# Reworking an antibody Fv against a bacterial winged helix-turn-helix domain

The target was a winged helix-turn-helix domain-containing protein from a Deltaproteobacteria bacterium, possibly one domain of it. Such folds commonly bind DNA. The binder was an antibody Fv, with heavy-chain residues marked H: and light-chain residues L:, both numbered sequentially along the chains shown.

Target sequence: MNTHGDKQRQFVLECLQRSSCSIPEFRALGVLHSAARVMELRRVGHRIITEMEWSVAEDGKRHRVGRYTWMGREAEACPPQN

Starting design: VH: QVQLVQSGAEVKKPGSSVKVSCKASGGTSNALQISWVRQAPGQGLEWMGWIVPLFDKTNYAQKFQGRVIITADESSNTAYMELNSLKSEDTAVYYCAKDTLQKRRRSRSGGGGPFLIWGQGTMVTVSS VL: DIVLTQTPLSLPVSLGDQASISCRSSQSLSSGSNPNRLHWYLQKPGQSPKLLIYKVSNRLSGVPDRFSGSGSGTDFTLKISRVEAEDLGVYFCSQNVQLFSITFGAGTKLELK

Predicted structure:
């Protein structure tokens, strides 16, 4: 069981609940696989949007990168029929 | 409520080092970053850097790169700031601060990392 | 780094006056999906700074409504409609548009004439 991965997912959620974060910003915080963490959060009912923006890498070149924004949890769906 | 309690005032000679501690208590989330900010007498605030304890990831302001070391001990919920090669202009109050810990789960604009929680400050005096 | 320039550096007032403090940034703070991460703090003598207003115009719980923040782009303003004695101290603007680029203005001392 990967308890470090669970801590990373919770960290990503807490960051996004405070403010949007781009992929480079997550990398700088130590989250190397933020897309995977966001996908996992979406699977458990978090609404997270991705918007593309320009970012300047260390080499000085501009790149299109994703920025994640937490929009809350999805509404509770009706239970499936038995 | 999270509280940040810092170590006591210190008097140092030029050329020496100081290590200030910042103990977090009263909260359950320790995944958020801790920043260090200083204020020279009669002057403004300077951000020195931060640490993300979960990853032991640090970022330093360029002015302090090479002289500051920020660490954390998760077992004691304590962060440390060490400043080396002290000069008289390093005389200041040193604060630790955390980003906001309050979640705004339904806010569309999100809470952006302003410093909501501050330690009481640690006076470091550098004199010969 | 983004430089924040506050004016004035000293603002003498009488109690009951309106006060206005300016903060100008060297770069626009209105970009991306989280624009306007510009905040205001008050520091009273002998105390740690306290957050008053976050993201330009949002008052923190417990901050009186005589405080208001406004602005966009590079120009931001904190206003106090009727200054009270408890409002005296040094006001700082701060920005954290990027997680690692945190800067403060030099401060504005609100003091009695």
């Amino acid at each position: 069981m990967n308890t470090h991965g669970d801590k990373q997912r919770q960290f990503v959620l807490e960051c996004l609940q405070r403010s949007s974060c781009s992929i480079p910003e997550f990398r700088a915080l130590g989250v190397l696989h933020s897309a995977a963490r966001v996908m996992e959060l979406r699977r458990v009912g978090h609404r997270i949007i991705t918007e593309m923006e320009w970012s300047v890498a260390e080499d000085g070149k501009r790149h299109r990168v994703g920025r994640y924004t937490w929009m809350g949890r999805e509404a509770e769906a009706c239970p499936p029929q038995n | 409520q999270v509280q940040l309690v810092q170590s006591g005032a210190e008097v140092k000679k030029p050329g020496s080092s100081v290590k200030v501690s910042c103990k977090a208590s009263g909260g359950t989330s320790n995944a958020l970053q801790i920043s260090w900010v200083r204020q020279a007498p009669g002057q403004g605030l300077e951000w020195m850097g931060w640490i993300v304890p979960l990853f032991d990831k640090t970022n330093y302001a360029q002015k302090f790169q090479g002289r500051v070391i920020i660490t954390a001990d998760e077992s004691s919920n304590t962060a440390y700031m060490e400043l080396n090669s002290l000069k008289s202009e390093d005389t200041a109050v040193y604060y630790c601060a955390k980003d906001t810990l309050q979640k705004r789960r339904r806010s569309r604009s999100g809470g952006g990392g302003p410093f909501l929680i501050w330690g009481q400050g640690t006076m470091v005096t550098v004199s010969s | 780094d983004i430089v924040l320039t506050q004016t004035p550096l000293s603002l003498p007032v009488s109690l009951g006056d309106q006060a206005s403090i300016s903060c100008r940034s060297s770069q626009s703070l209105s970009s991306g999906s989280n624009p306007n991460r510009l905040h205001w703090y008050l520091q009273k003598p002998g105390q740690s700074p306290k957050l008053l207003i976050y993201k330009v115009s949002n008052r923190l719980s417990g901050v009186p409504d005589r405080f208001s923040g406004s602005g966009s782009g590079t120009d931001f303003t904190l206003k106090i409609s009727r200054v009270e004695a408890e409002d005296l101290g040094v006001y700082f603007c701060s920005q954290n548009v990027q997680l690692f680029s945190i800067t403060f203005g030099a401060g504005t001392k609100l003091e009695l004439k």

Structures and effects alike were computed, not measured: each effect rests on how a structure prediction model judged the interface.

In the starting model, the heavy chain did most of the work. From CDR-H2, H:Val52, H:Leu54 and H:Phe55 gathered around target Phe11, with H:Val52 also meeting target Leu29, H:Leu54 target Lys7, and H:Phe55 target Gln8, Gly30 and Val31. H:Trp50 and H:Lys57 covered target Leu29, and H:Lys57 also met target Ala28. In CDR-H1, H:Ser29 hydrogen-bonded to target Glu14, H:Ala31 touched target Phe11, and H:Leu32 lay on target Arg18. H:Asp99 in CDR-H3 formed a salt bridge with that same arginine. The light chain added L:Leu99 against target Glu25 and Leu29, L:Phe100 against target Ala28, and L:Arg37, which hydrogen-bonded to target Ser19 but sat near the like-charged target Arg67.

## 1. H:p.Ala31Leu + H:p.Leu101Ser + H:p.Ser109Asp

H:Ala31, in CDR-H1, touched target Phe11. H:Leu101 and H:Ser109, both in CDR-H3, had no steady contact with the target.

With these changes applied, binding to the target was presumably enhanced, so this design became the template. None of the three new side chains held a steady contact, and the old one to target Phe11 was gone. The only recorded gain was H:Leu32 reaching target Glu14, so the contacts don't really explain the improvement.

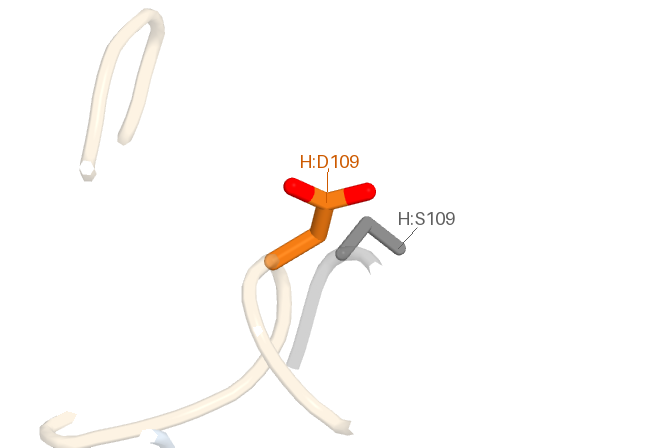
Close-up of H:p.Ser109Asp, with the old side chain gray and the new one orange; no target residue (blue in these views) is close enough to be drawn. Here and below, any dashes link polar atoms that lie close in one sampled model; a bond that most other predictions lack is treated as absent in the text.

## 2. H:p.Leu32Tyr + H:p.Arg108Leu + L:p.Ser33Asn

H:Leu32 (CDR-H1) rested on target Phe11 and Glu14. H:Arg108 (CDR-H3) made a salt bridge with target Glu51, and L:Ser33 (CDR-L1) hydrogen-bonded to target Glu53.

Predicted affinity after these changes stood below that of the template, which was kept. H:Tyr32 held both of its neighbors, but H:Leu108 found no steady partner, and L:Asn33 made only light contacts around target Glu53. H:Val52 also lost target Leu29, and H:Leu54 lost target Phe11. Leucine has no charge to offer target Glu51, which may be part of the cost.

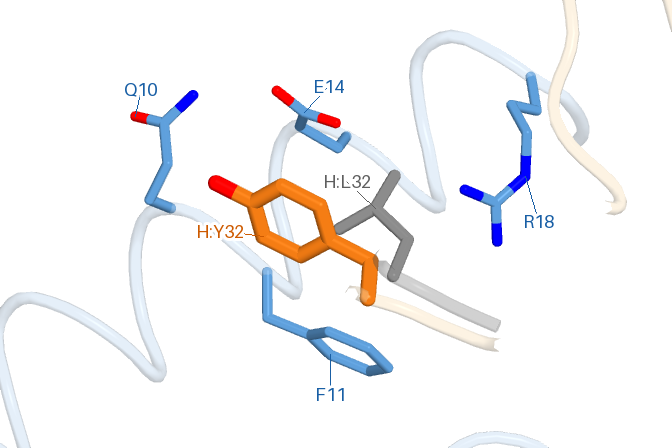
Close-up of H:p.Leu32Tyr beside target Gln10, Phe11, Glu14 and Arg18.

## 3. H:p.Asp99Gly + H:p.Gly110Gln

Both positions are in CDR-H3. In the template, H:Asp99 only grazed target Arg18, and H:Gly110 lightly met target Arg18 and Ser19.

The predicted effect of this pair was unfavorable for binding, and the template stayed. The modelled pose shifted, H:Gly99 had no steady contact, and H:Gln110 kept a faint one with target Arg18. L:Arg37 gained a hydrogen bond to target Ser19, evidently not enough to compensate. Removing a negative charge near target Arg18 may have hurt.

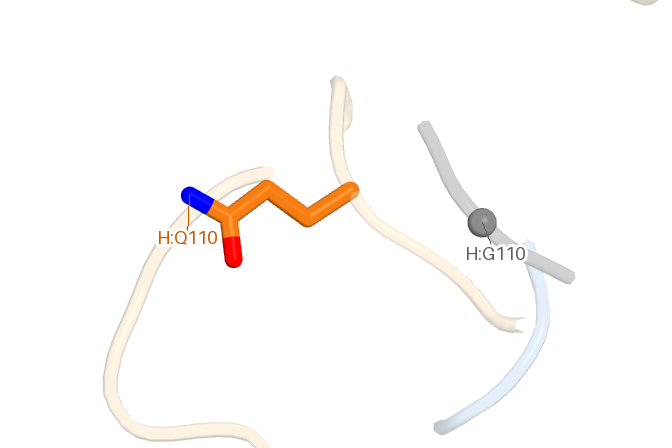
Close-up of H:p.Gly110Gln, with no target residue close enough to be drawn.

## 4. H:p.Val52Ile + H:p.Phe55Val + H:p.Thr100Arg + H:p.Arg104Asn

In CDR-H2, H:Val52 sat on target Phe11 and Leu29, while H:Phe55 covered target Gln8, Phe11, Gly30 and Val31. In CDR-H3, H:Thr100 brushed target Arg18, and H:Arg104 paired backbone to backbone with target Gln17.

Together, these changes were predicted to render the binder far less sticky toward the target, and the template stood. The model gave no trustworthy placement, so there are no new contacts to read. Valine is much smaller than phenylalanine and probably covers less of the target at position 55, but four changes at once can't be untangled.

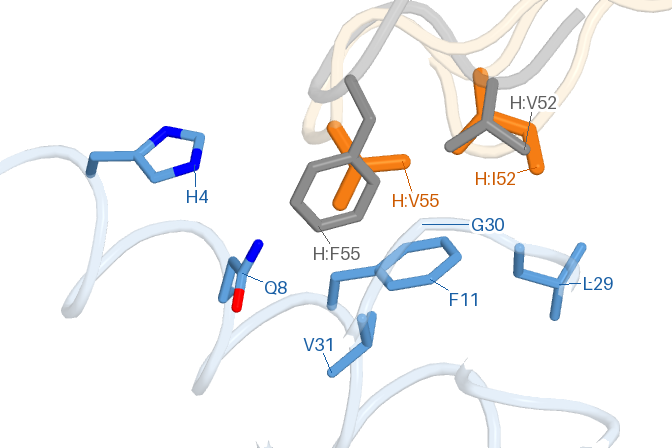
Close-up of H:p.Phe55Val and H:p.Val52Ile near target His4, Gln8, Phe11, Leu29, Gly30 and Val31.

## 5. H:p.Leu54Gln + H:p.Phe55Tyr + L:p.Ser33Ala

H:Leu54 contacted target Lys7 and Phe11, next to H:Phe55 with its four target neighbors. L:Ser33 hydrogen-bonded to target Glu53.

With these changes applied, binding to the target was presumably much reduced, so the template remained. Again the pose was too uncertain to read. Glutamine is a polar replacement for a greasy residue facing target Phe11, a plausible contributor, though not an isolated one.

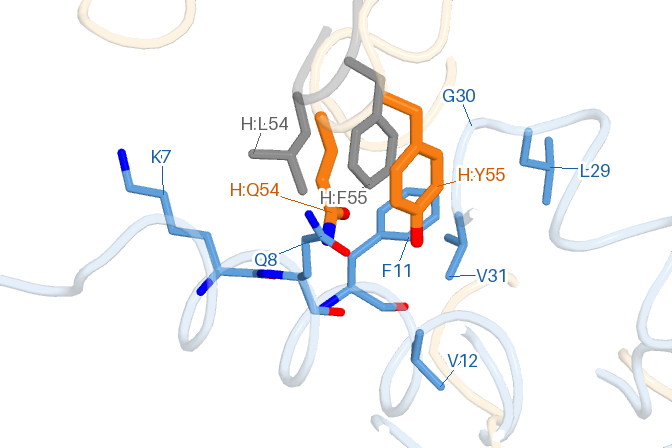
Close-up of H:p.Phe55Tyr and H:p.Leu54Gln near target Lys7, Gln8, Phe11, Val12, Leu29, Gly30 and Val31.

## 6. H:p.Arg104Gln + H:p.Arg106Gly + H:p.Gly110Ser + L:p.Gly32Asn

H:Arg104 paired with target Gln17 through the backbone, H:Arg106 lay on target Met71, and H:Gly110 lightly met target Arg18 and Ser19. L:Gly32, in CDR-L1, had no steady contact.

Predicted affinity after these changes stood above that of the template, and this design replaced it. H:Gln104 kept the backbone pairing, and H:Gly106 gained one with target Trp70. H:Ser110 made light contacts, including with target Ser20, and L:Asn32 made no steady ones. Elsewhere, H:Arg108 settled against target Glu51, and H:Asp109 gained a hydrogen bond from its backbone to target Ser20. The added backbone bonding probably helped, but no single change can take the credit.

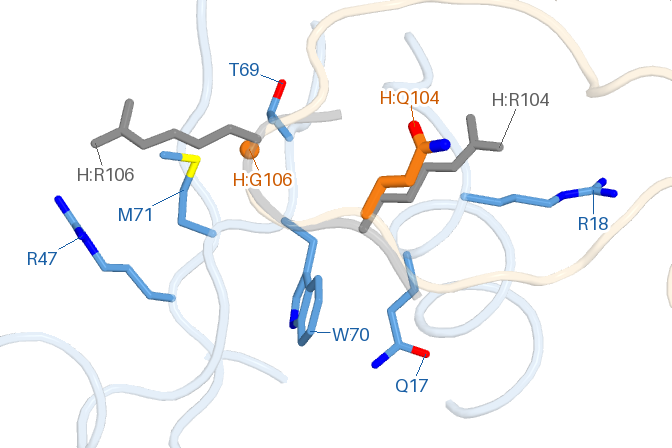
Close-up of H:p.Arg104Gln and H:p.Arg106Gly near target Gln17, Arg18, Arg47, Thr69, Trp70 and Met71.

## 7. H:p.Lys103Pro + H:p.Gly111Phe

In CDR-H3, H:Lys103 lay along target Gln17, and H:Gly111 hydrogen-bonded through its backbone to target Ser19.

The predicted effect was unfavorable for binding, and the template was retained. H:Phe111 reached target Cys15 and Leu29, but H:Pro103 kept only weak contact with target Gln17 and Arg18, and H:Arg108 no longer rested on target Glu51. Proline is shorter than lysine and uncharged, which may explain the weaker grip at 103.

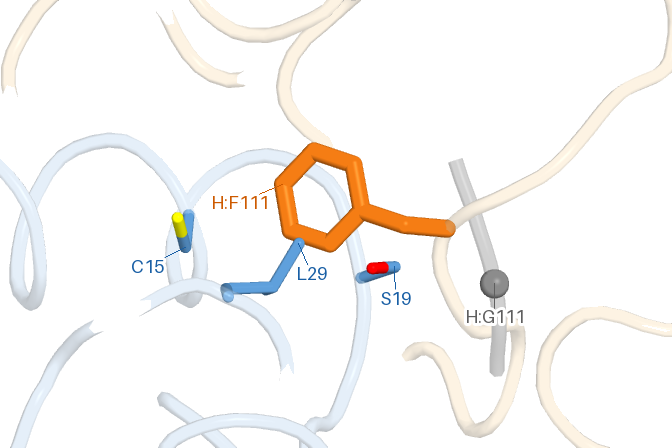
Close-up of H:p.Gly111Phe near target Cys15, Ser19 and Leu29.

## 8. H:p.Arg108Met + H:p.Ser110Asn

H:Arg108 had a salt bridge with target Glu51 and a backbone hydrogen bond to target Ser20. H:Ser110 lightly met target Ser19, Ser20, Glu25 and Arg67.

This pair was predicted to render the binder less sticky toward the target, leaving the template in place. H:Met108 and H:Asn110 made only light contacts. Further along the loop, H:Gln104 and H:Gly106 lost their backbone pairings with target Gln17 and Trp70, and H:Arg105 let go of target Gly72. Methionine can't form a salt bridge with target Glu51, a likely part of the loss.

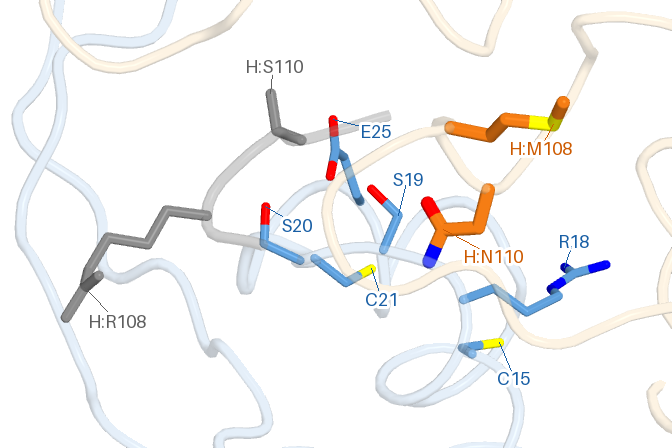
Close-up of H:p.Arg108Met and H:p.Ser110Asn near target Cys15, Arg18, Ser19, Ser20, Cys21 and Glu25.

## 9. H:p.Leu54Val + L:p.Ser33Gly

H:Leu54 was seated on target Lys7 and Phe11, while L:Ser33 now only skimmed target Glu53.

With these changes applied, binding to the target was presumably reduced, and the template held. H:Val54 met target Gln8 instead of its old partners, and L:Gly33 had no steady contact. New contacts from H:Lys57 to target Gly30 and H:Asp99 to target Arg18 didn't rescue the design. Valine is shorter than leucine, which probably cost the contact with target Phe11.

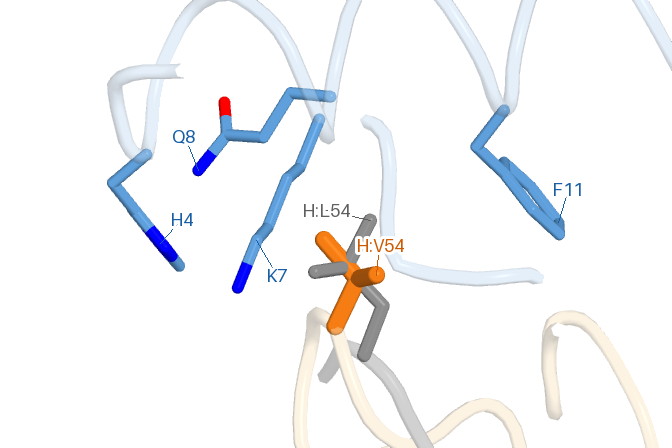
Close-up of H:p.Leu54Val near target His4, Lys7, Gln8 and Phe11.

## 10. H:p.Val52Thr + H:p.Gln104Asn

H:Val52 touched target Phe11, and H:Gln104 held its backbone pairing with target Gln17.

Predicted affinity after this pair stood below that of the template, which was kept. Yet the contacts looked richer: H:Thr52 met target Phe11 and Leu29 and hydrogen-bonded to the latter's backbone, while H:Asn104 kept its pairing and added target Arg18. H:Lys57 gained target Gly30, and H:Asn59 gained a hydrogen bond to the backbone of target Ala28. Nothing in these contacts explains the drop.

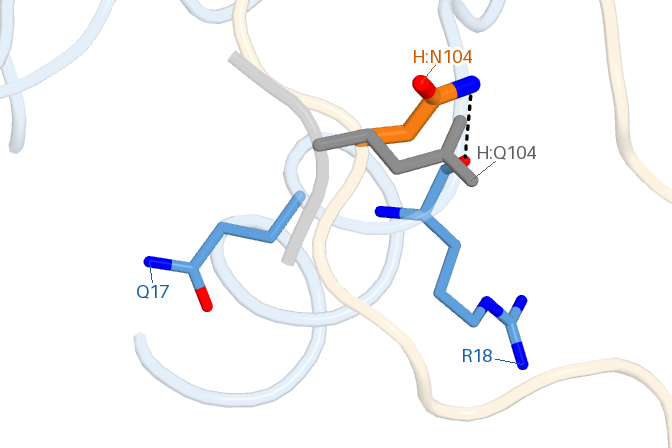
Close-up of H:p.Gln104Asn near target Gln17 and Arg18.

## 11. H:p.Arg105Ser + L:p.Gln98Thr

H:Arg105 (CDR-H3) lay over target Met71 and Gly72. L:Gln98 (CDR-L3) just reached target Glu25.

The predicted effect was neutral for binding, so the template did not change. H:Ser105 moved to target Trp70, L:Thr98 had no steady contact, and H:Gln33 picked up a hydrogen bond to target Arg18. That gain may have offset the loss of the long arginine side chain.

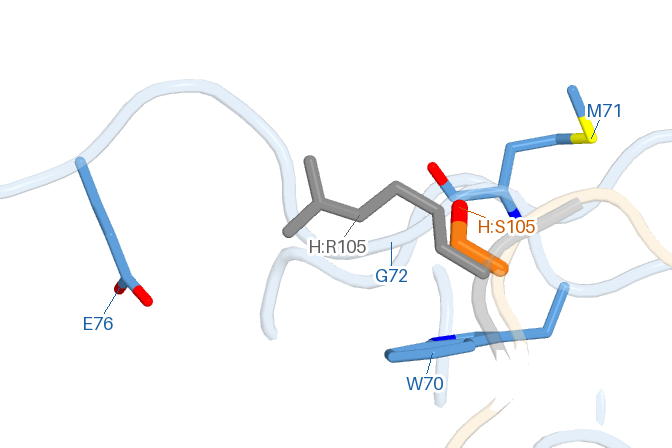
Close-up of H:p.Arg105Ser near target Trp70, Met71, Gly72 and Glu76.

## 12. H:p.Gln33Trp + H:p.Leu54Tyr + H:p.Thr100Glu + H:p.Lys103Ser

H:Gln33 (CDR-H1) lightly met target Arg18 and Leu29. H:Leu54 held target Lys7 and Phe11, H:Thr100 brushed target Arg18, and H:Lys103 lay on target Gln17.

These changes were predicted to render the binder far less sticky toward the target, and the template survived. H:Trp33 covered target Leu29, H:Tyr54 kept both old partners, and H:Glu100 still only brushed target Arg18. H:Ser103 met target Arg18 and hydrogen-bonded to the backbone of target Gln17, but H:Gln104 lost its pairing there. That one loss hardly accounts for so large a drop.

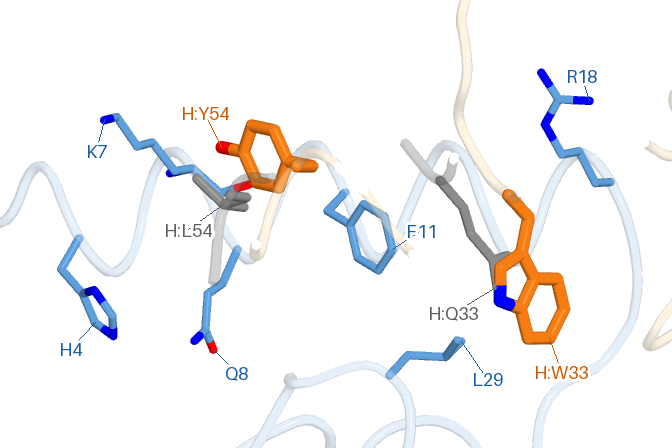
Close-up of H:p.Leu54Tyr and H:p.Gln33Trp near target His4, Lys7, Gln8, Phe11, Arg18 and Leu29.

## 13. H:p.Leu54Asn + H:p.Ser107Thr + H:p.Asp109Thr + H:p.Gly111Ala

H:Leu54 again faced target Lys7 and Phe11. H:Ser107 and H:Asp109 bonded through their backbones to target Ser20, and H:Gly111 did the same to target Ser19.

With these changes applied, binding to the target was presumably much reduced, and the template stayed. No reliable pose emerged, so the new contacts are unknown. Polar asparagine is a poor match for target Phe11, which may have contributed, but three CDR-H3 changes came with it.

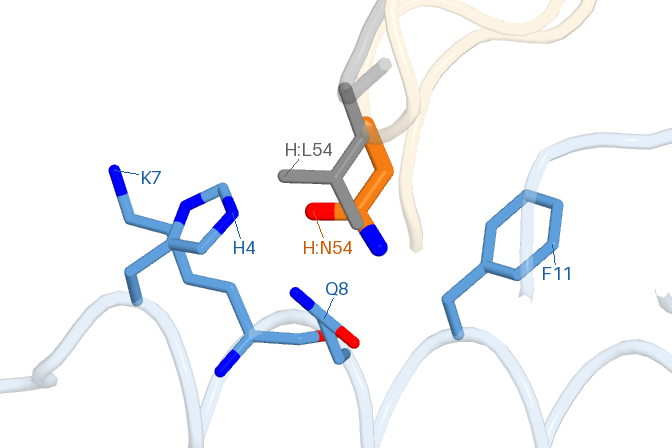
Close-up of H:p.Leu54Asn near target His4, Lys7, Gln8 and Phe11.

## 14. H:p.Asn30Thr + H:p.Leu54Phe + H:p.Arg105Tyr + L:p.Phe100Gln

H:Asn30 (CDR-H1) hydrogen-bonded to target Glu14, H:Leu54 touched target Lys7 and Phe11, and H:Arg105 lay on target Met71 and Gly72. L:Phe100 (CDR-L3) had no steady contact in this template.

Predicted affinity after these changes stood below that of the template, which was kept. H:Thr30 preserved its hydrogen bond, H:Phe54 added target Gln8 to its old partners, H:Tyr105 moved to target Trp70, and L:Gln100 only grazed target Ala28. The contacts give no clear reason for the decline.

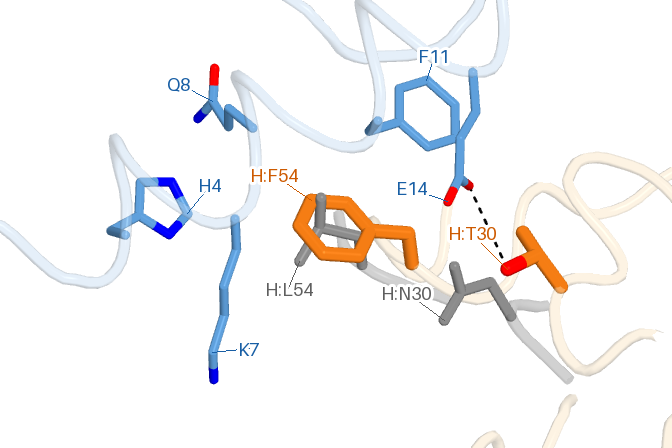
Close-up of H:p.Leu54Phe and H:p.Asn30Thr near target His4, Lys7, Gln8, Phe11 and Glu14.

## 15. H:p.Gly111Phe + L:p.Asn34Arg

H:Gly111 hydrogen-bonded through its backbone to target Ser19. L:Asn34, in CDR-L1, had no steady contact.

The predicted effect was favorable for binding, and this design became the template. H:Phe111 covered target Cys15 and Leu29 and paired through its backbone with target Ser20, while L:Arg34 formed a salt bridge with target Glu25. H:Ser101 gained a backbone hydrogen bond to target Arg18, and H:Lys103 gained a hydrogen bond to target Gln17 and contact with target Arg18. H:Arg108 gave up some contact with target Glu51. Opposite charges at L:34 and target Glu25 probably helped, though H:Phe111 arrived at the same time.

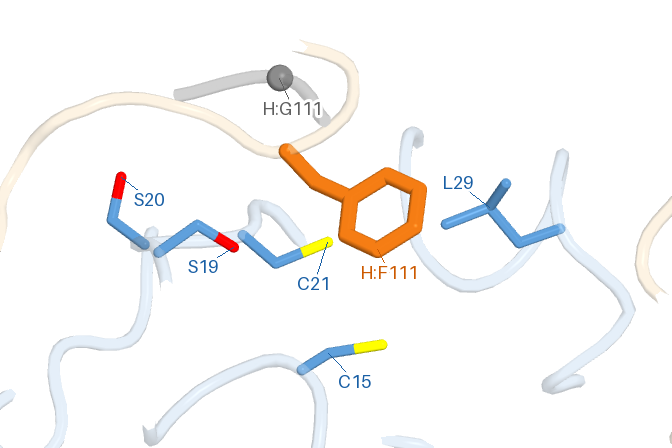
Close-up of H:p.Gly111Phe near target Cys15, Ser19, Ser20, Cys21 and Leu29.

## 16. H:p.Val52Trp + L:p.Arg34Tyr

H:Val52 sat on target Phe11 and Leu29, and L:Arg34 held its salt bridge with target Glu25.

This pair was predicted to render the binder far less sticky toward the target, so the template was kept. The pose shifted. H:Trp52 met target Phe11, Glu14 and Arg18, but H:Leu32 and H:Leu54 both lost target Phe11, and L:Tyr34 had no steady contact. H:Phe55 and H:Lys57 found new neighbors without making up the difference. Tryptophan's bulk may have disturbed the patch, and tyrosine can't replace arginine's charge.

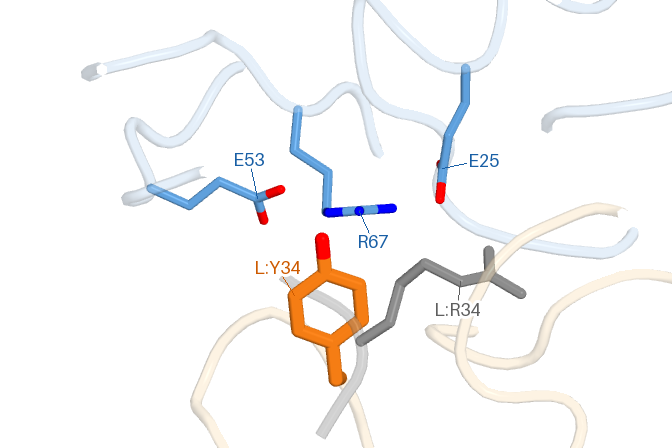
Close-up of L:p.Arg34Tyr near target Glu25, Glu53 and Arg67.

## The final design

The best design overall was the one carrying H:p.Gly111Phe + L:p.Asn34Arg on top of the two earlier sets of accepted changes. It was predicted to bind far better than the starting design, with moderate confidence in its modelled interface.

Final design: VH: QVQLVQSGAEVKKPGSSVKVSCKASGGTSNLLQISWVRQAPGQGLEWMGWIVPLFDKTNYAQKFQGRVIITADESSNTAYMELNSLKSEDTAVYYCAKDTSQKQRGSRDSFGGPFLIWGQGTMVTVSS VL: DIVLTQTPLSLPVSLGDQASISCRSSQSLSSNSRPNRLHWYLQKPGQSPKLLIYKVSNRLSGVPDRFSGSGSGTDFTLKISRVEAEDLGVYFCSQNVQLFSITFGAGTKLELK

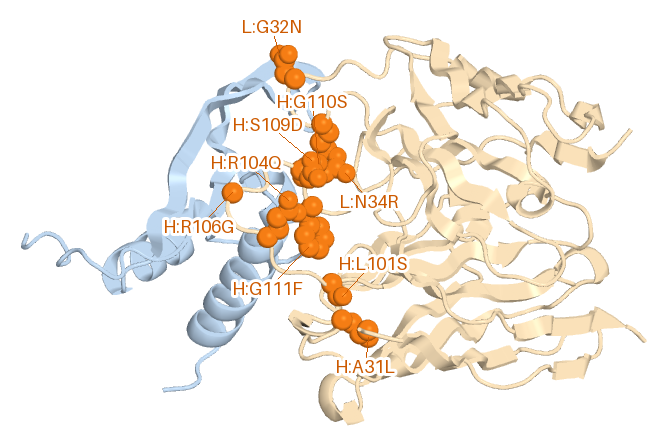
The whole final complex, with the target pale blue, the binder pale orange, and the side chains that differ from the start shown as orange spheres.

## What this target wants from a binder

The predictions favor a compact, greasy CDR-H2 around target Phe11 and Leu29: valine at H:52, leucine at H:54 and phenylalanine at H:55. Every replacement tried at these positions sat in a design that fared worse, including conservative ones, although always alongside other changes. Polar residues at H:54 and a bulky one at H:52 look especially risky.

CDR-H3 appears to want arginine at H:108, opposite target Glu51, and lysine at H:103, near target Gln17; uncharged substitutes came with losses at both. Its backbone bonds to target Gln17, Ser20 and Trp70 seem worth protecting. H:104 accepted glutamine, and H:105 looked fairly tolerant of serine. Phenylalanine at H:111 can cover target Cys15 and Leu29, but it appeared in one losing design and one winning one, so its value seems to depend on its companions.

On the light chain, a positive charge at L:34 suits target Glu25, and serine at L:33 is the safer choice, since each substitute there came with a loss. These remain lessons about predicted binding, and most come from combined changes that were never separated.